Scientist: The target is a Bro-N domain-containing protein from Helicobacter.

Target sequence: MQLQVFNHKDLGQVRVIGDNENPLFCLRDICEVLEIGNVSDVKNAINREFEGGVDLIYPIQDSLGRTQQATFITEPQLYFVLMRSDKPKAKPFRQWVVNEVLPSC

Starting minibinder: SPSSRTIRPWRPLSDGSRLGLALFRLDDFAFLVLVRVDPSGRERYLAVVPLEGPNPARMRRFMRRIRRYFTADEIREALQ

All structures and outcomes here come from computer predictions, not laboratory measurements.

Scientist: The binder's Tyr45, in strand 4, makes backbone hydrogen bonds with the target's Glu49 and Glu51 and rests against Phe50, Phe80 and Met83. Does Y45H gain or lose predicted affinity?

Colleague: It loses predicted affinity. The variant has no reliable bound pose, so its contacts can't be read. Smaller, more polar histidine probably suits this hydrophobic patch less well.

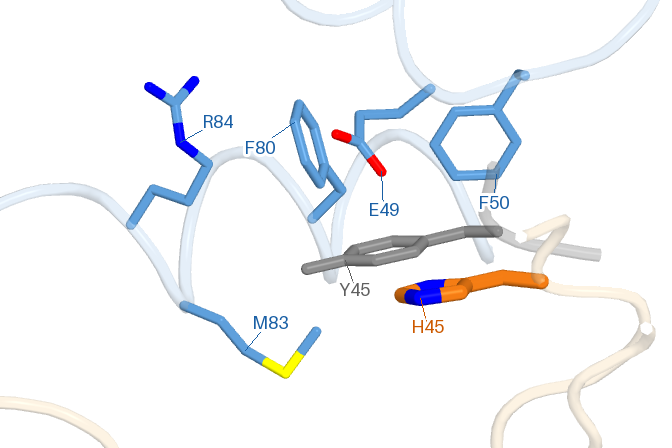
Y45H near the target's Glu49, Phe50, Phe80 and Met83, with the old side chain gray, the new one orange and target residues blue. The close-ups each come from a single predicted structure, whose polar contacts are dashed; a bond that most other predictions lack is treated as absent in the text.

Scientist: Further along that strand, Val48 touches the target's Phe50, Pro76 and Tyr79. Is predicted binding diminished in V48I?

Colleague: No, it is enhanced, and this becomes the working design. Ile48 contacts the target's Phe50, Tyr79, Phe80 and Met83. Its extra carbon likely fills more of the hydrophobic surface while keeping the beta-branched shape that suits strands.

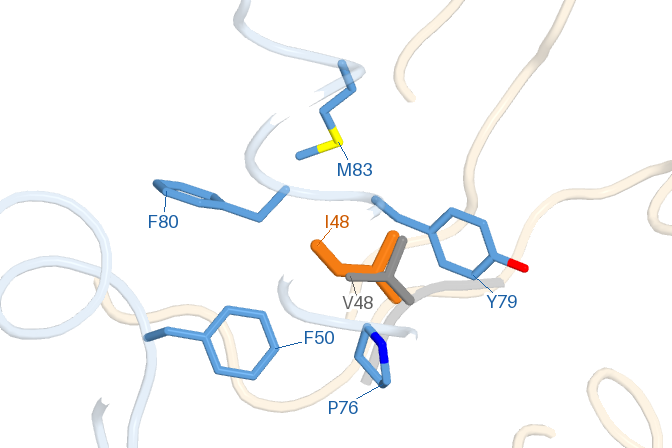
V48I with the target's Phe50, Pro76, Tyr79, Phe80 and Met83.

Scientist: The binder's Phe31, in strand 3, lies against the target's Tyr79, Met83 and Arg94. Is F31Y predicted to improve on the working design?

Colleague: Yes, an improvement, and it carries forward. Tyr31 keeps the target's Tyr79 and Met83, though it and binder Leu26 both lose Arg94. Binder Tyr45 adds packing against the target's Glu49. A hydroxyl may suit the patch's polar rim, but the contacts don't clearly explain the gain.

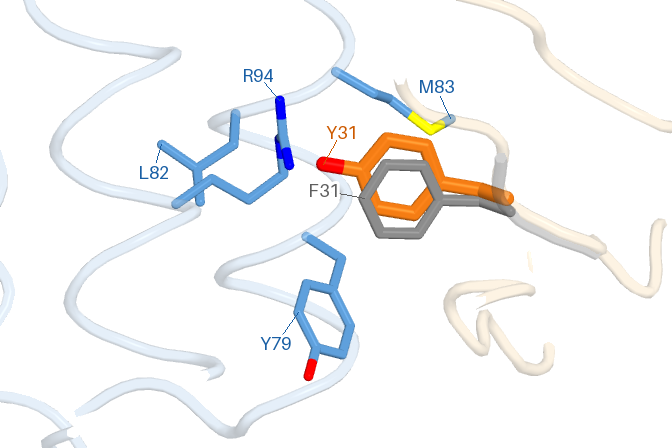
F31Y with the target's Tyr79, Leu82, Met83 and Arg94.

Scientist: In the same strand, Phe29 leans on the target's Arg94. F29M: keep or toss, by predicted binding?

Colleague: Either; predicted binding is about the same, so Phe29 stays. Met29 touches the target's Arg94 and Val98, and a few contacts appear elsewhere without benefit. The ring seems dispensable.

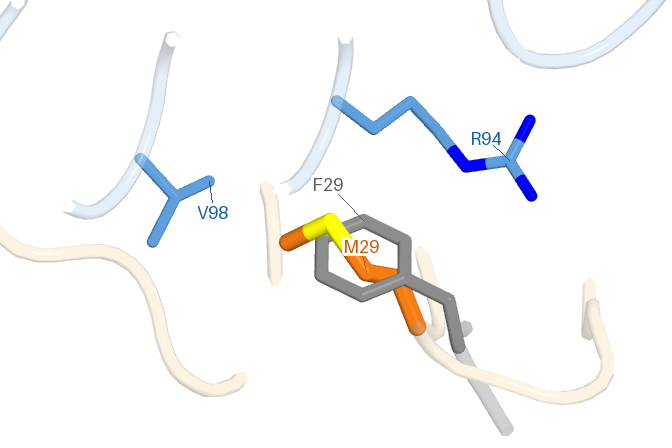
F29M with the target's Arg94 and Val98.

Scientist: In binder strand 2, Phe24 and Leu26 both touch the target's Met83. What is the predicted binding consequence of F24L with L26M?

Colleague: Decline. Both replacements still touch Met83, so the contacts offer little explanation. Losing the ring or adding a more flexible chain could loosen the fit, but neither mutation is isolated.

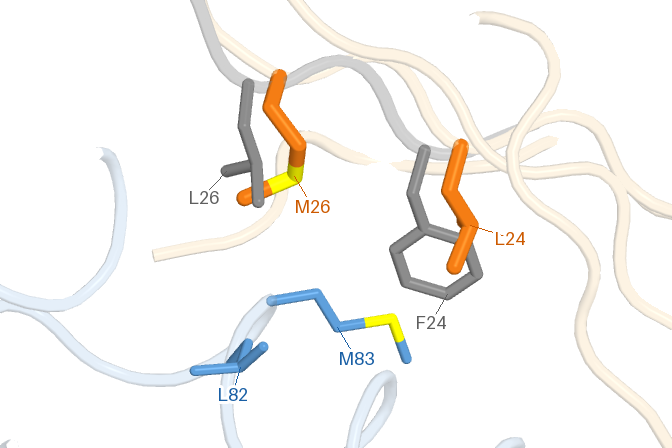
F24L and L26M with the target's Leu82 and Met83.

Scientist: Back to the binder's Phe29, beside the target's Arg94. Tell me whether F29P gains or loses predicted affinity.

Colleague: It loses affinity in the prediction. Pro29 still touches Arg94, while binder Pro54 loses the target's Pro103. Since methionine is tolerated, I suspect the backbone: proline lacks an amide hydrogen and may distort the strand here.

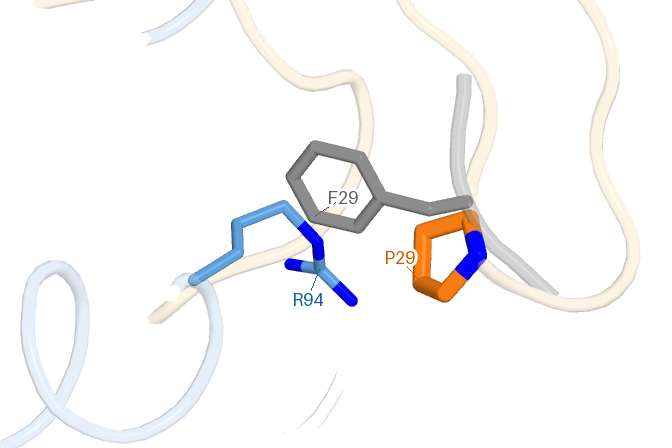
F29P with the target's Arg94.

Scientist: The binder's loop residue Pro54 touches the target's Val98 and Pro103. Arg58, in the binder's first helix, forms a salt bridge with the target's Glu75 and a hydrogen bond to the Asn20 backbone. Does P54N with R58I diminish predicted binding?

Colleague: Yes, it is diminished. Asn54 only grazes the target's Val98. Ile58 meets the target's Glu75 and Leu102 but can make neither polar bond. Either mutation could account for the loss.

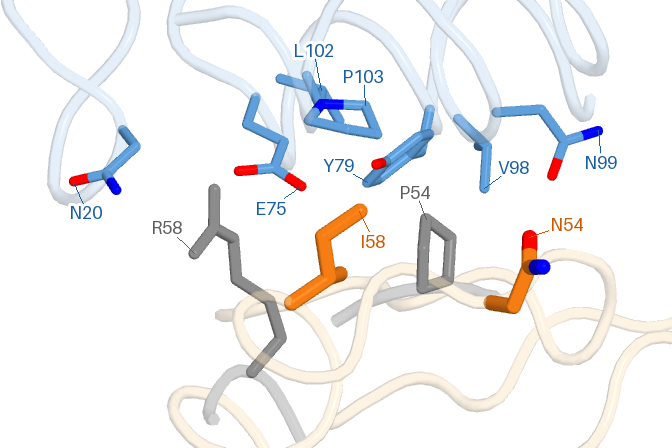
P54N and R58I with the target's Asn20, Glu75, Val98, Leu102 and Pro103.

Scientist: In the working design, Phe29 touches the target's Arg94, and Ile48 now reaches the target's Phe50, Pro76, Tyr79, Phe80 and Met83. Is F29W with I48M a predicted improvement?

Colleague: No, a large step backward. Trp29 adds the target's Gln95 and Val98, but Met48 keeps only Pro76 and Tyr79. Binder Tyr45 loses its backbone bond to the target's Glu51, and binder Arg61 its salt bridge to Glu21. Unbranched methionine may fit poorly, though the bulky tryptophan could contribute.

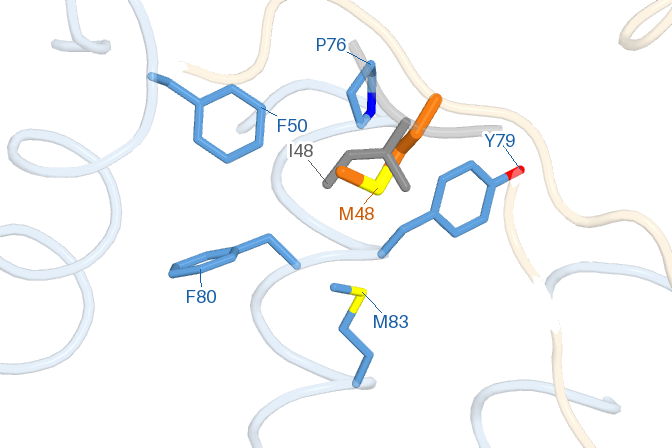
I48M with the target's Phe50, Pro76, Tyr79, Phe80 and Met83.

Scientist: The binder's Arg5 sits in a loop without lasting target contact, while Ile48 covers that hydrophobic patch. R5F with I48V: keep or toss?

Colleague: Toss; predicted binding worsens greatly. Phe5 makes no lasting contact either, and Val48 holds only the target's Phe50 and Tyr79. This agrees with the earlier preference for isoleucine, but R5F may add an indirect cost.

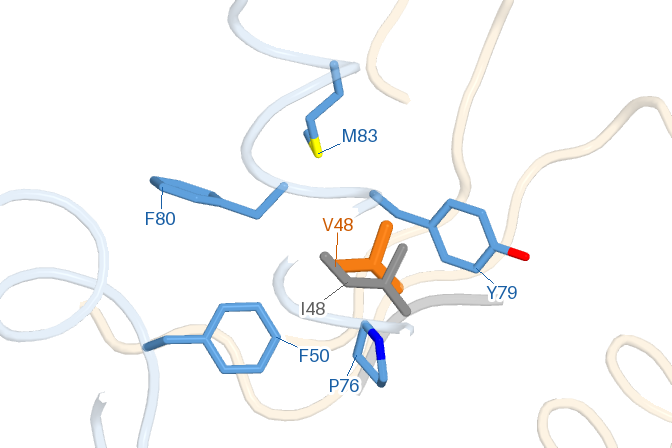
I48V with the target's Phe50, Pro76, Tyr79, Phe80 and Met83.

Scientist: Binder Phe29 rests on the target's Arg94, and binder Arg58 bonds to the target's Asn20 and Glu75. Give me a word for the predicted effect of F29K with R58A.

Colleague: Decline, and a steep one. Lys29 hardly reaches Arg94, and Ala58 only brushes Glu75. Binder Arg61 takes up a salt bridge with Glu75, without rescuing the variant. Removing Arg58's bonds and placing lysine near a positive residue are both plausible costs.

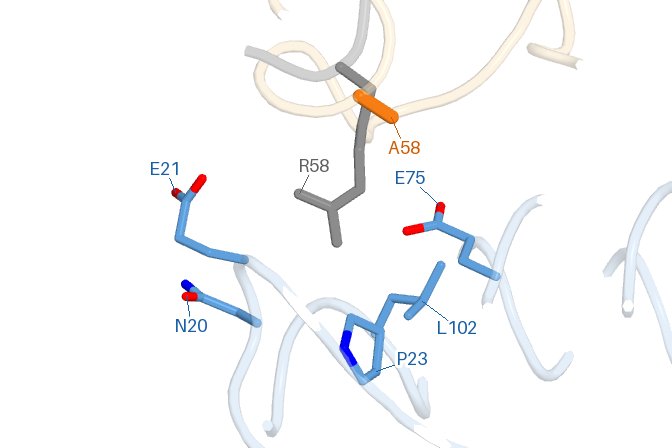
R58A with the target's Asn20, Glu21, Pro23, Glu75 and Leu102.

Scientist: The binder's Ile48 sits on the hydrophobic patch, and its loop residue Gly53 just skims the target's Val98. Does I48P with G53A gain or lose predicted affinity?

Colleague: It is predicted to lose a great deal. Pro48 gives up the target's Phe80 and Met83. Ala53 still only skims Val98, and binder Pro54 loses the target's Val98 and Pro103. Proline may disrupt the strand, or alanine may restrict a loop that needs glycine.

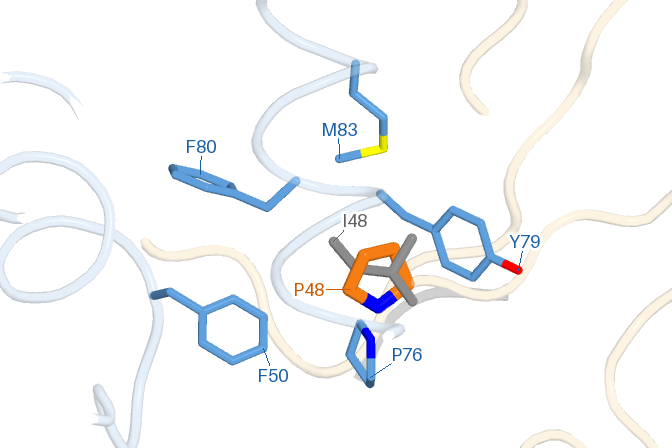
I48P with the target's Phe50, Pro76, Tyr79, Phe80 and Met83.

Scientist: Arg44, in binder strand 4, forms a salt bridge with the target's Glu51. Is predicted binding diminished in R44N?

Colleague: Yes, sharply. Asn44 touches Glu51 without the salt bridge. Binder Tyr45 loses its backbone bond to Glu51, Leu46 its packing there, and Ile48 its contact with the target's Phe50. Binder Glu43 also comes near the target's like-charged Glu49. Short asparagine, a poor strand former, may unsettle this edge.

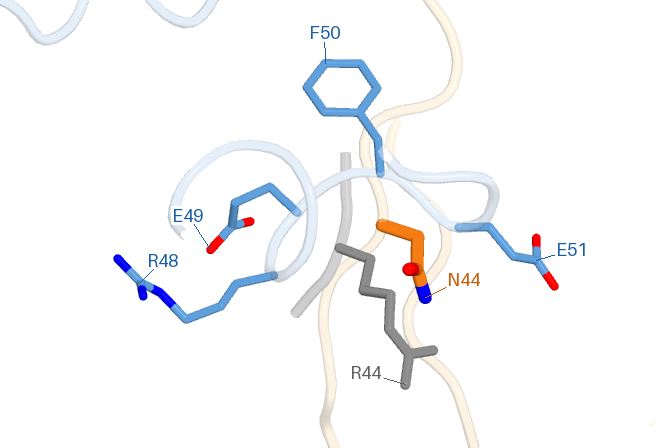
R44N with the target's Arg48, Glu49, Phe50 and Glu51.

Scientist: Binder Leu26 touches the target's Met83, while Ala30, in strand 3, has no persistent target contact. Is L26N with A30P predicted to beat the working design?

Colleague: Yes, an improvement, and both mutations carry forward. Asn26 still touches Met83 and adds hydrogen bonds to the target's backbone at Leu82, Met83 and Ser85. Binder Pro2 also gains the target's Ser85. Asparagine plausibly caps the exposed end of the target helix. Pro30 stays off the target but might shape the binder, so the credit belongs to the pair.

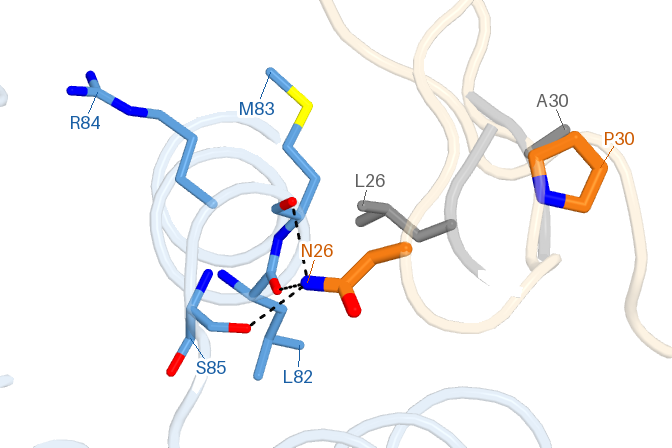
L26N and A30P with the target's Leu82, Met83, Arg84 and Ser85.

Scientist: Near the binder's N-terminus, Pro2 lies against the target's Arg84, Ser85 and Asp86. Arg58 still bonds to the target's Asn20 and Glu75. P2T with R58F: keep or toss?

Colleague: Toss; predicted binding is far worse. Thr2 makes no stable contact, and binder Asn26 loses its bond to the target's Leu82. Phe58 meets the target's Glu75, Pro76 and Tyr79 but forms no polar bonds. Every variant lacking Arg58 has fared worse, which suggests it matters, although each carries a second mutation.

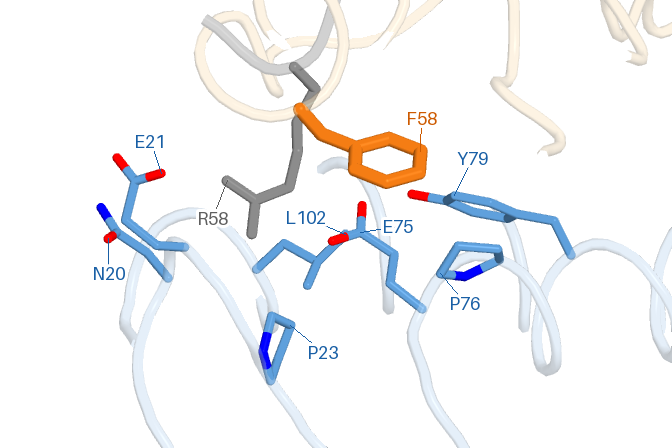
R58F with the target's Asn20, Glu75, Pro76 and Tyr79.

Scientist: Binder Ile48 still spans the target's Phe50, Pro76, Tyr79, Phe80 and Met83. What is predicted for I48V alone?

Colleague: Decline. Val48 keeps Tyr79, Phe80 and Met83 but loses Phe50 and Pro76. With this mutation isolated, the likely reading is that valine is too short to cover the whole patch.

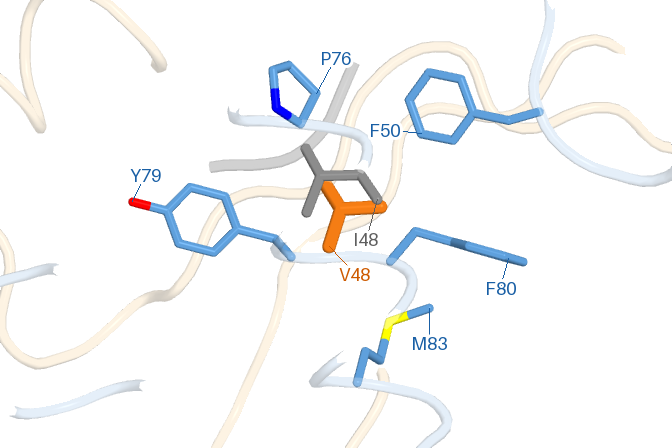
I48V with the target's Phe50, Pro76, Tyr79, Phe80 and Met83.

Scientist: Binder Phe29 remains against the target's Arg94. Does F29E gain or lose predicted affinity?

Colleague: Neither; predicted affinity is essentially unchanged, and Phe29 stays. Glu29 forms salt bridges with the target's Lys91 and Arg94. These may only offset the lost packing and the cost of drawing charges out of water.

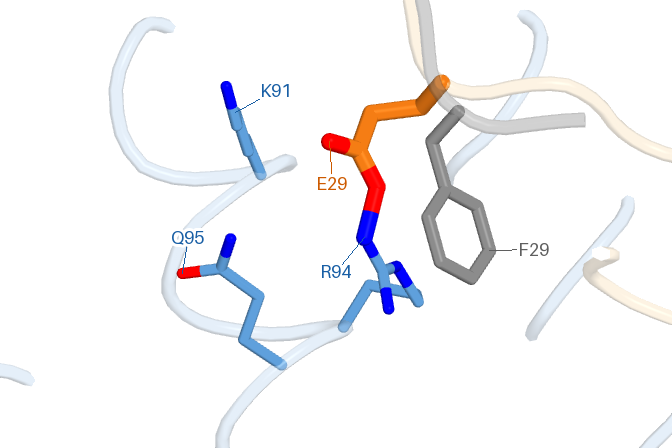
F29E with the target's Lys91, Arg94 and Gln95.

Scientist: In the working design, Arg44 lies along the target's Glu49 and Glu51. Does R44Y diminish predicted binding?

Colleague: No, it is about the same, and Arg44 stays. Tyr44 touches the target's Phe50 and Glu51. Binder Tyr45, Leu46 and Ile48 lose the same contacts as with R44N, so those losses alone can't explain that variant's drop. Positive charge seems optional here; a large side chain comfortable in a strand may be enough.

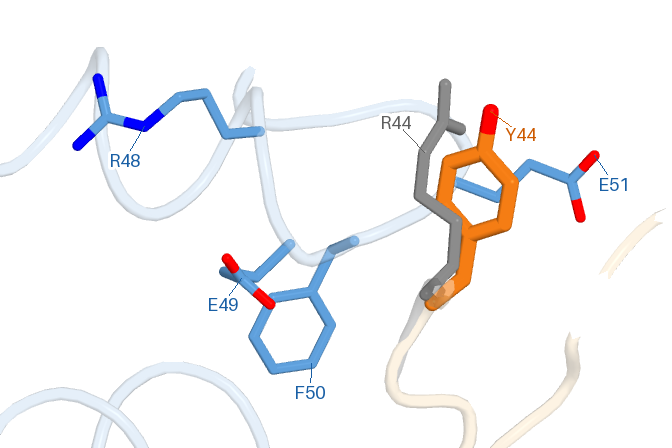
R44Y with the target's Arg48, Glu49, Phe50 and Glu51.

Scientist: Which design is best overall?

Colleague: The one carrying V48I, F31Y, L26N and A30P. It is predicted to bind far better than the start, with a confidently modelled interface.

Final sequence: SPSSRTIRPWRPLSDGSRLGLALFRNDDFPYLVLVRVDPSGRERYLAIVPLEGPNPARMRRFMRRIRRYFTADEIREALQ

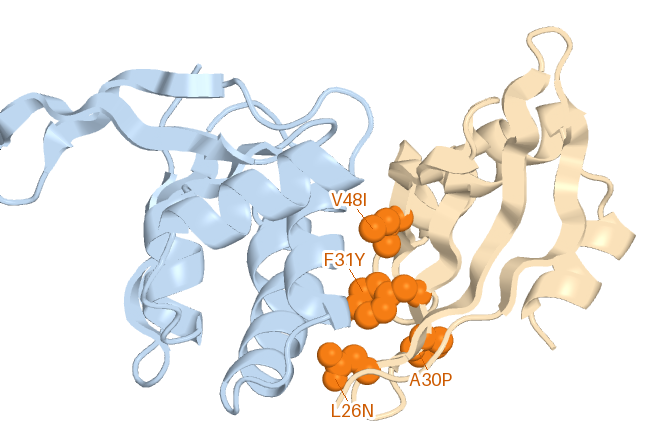
The final complex, with the target pale blue, the binder pale orange and side chains that differ from the start as orange spheres.

Scientist: What does this target want from a binder?

Colleague: The predictions favor a sheet covering the target's hydrophobic Phe50, Pro76, Tyr79, Phe80 and Met83. On the binder, that means isoleucine over valine at 48, tyrosine over histidine at 45, and tyrosine over phenylalanine at 31, with Phe24 and Val33 also against the target's Met83.

Around that center, they favor polar anchors. Binder Tyr45 pairs its backbone with the target's Glu49 and Glu51. Binder Asn26, introduced with Pro30, bonds to the target's backbone from Leu82 to Ser85, and binder Arg58 holds the target's Glu75 and Asn20. Arg58, Pro2 and Pro54 look worth keeping, though none is changed alone.

Binder position 29 accepts phenylalanine, methionine or glutamate, and 44 accepts arginine or tyrosine. The predictions argue against proline at 29, asparagine at 44 and smaller side chains at 45 or 48, and, less certainly, against methionine at 48 or a nonpolar residue at 58.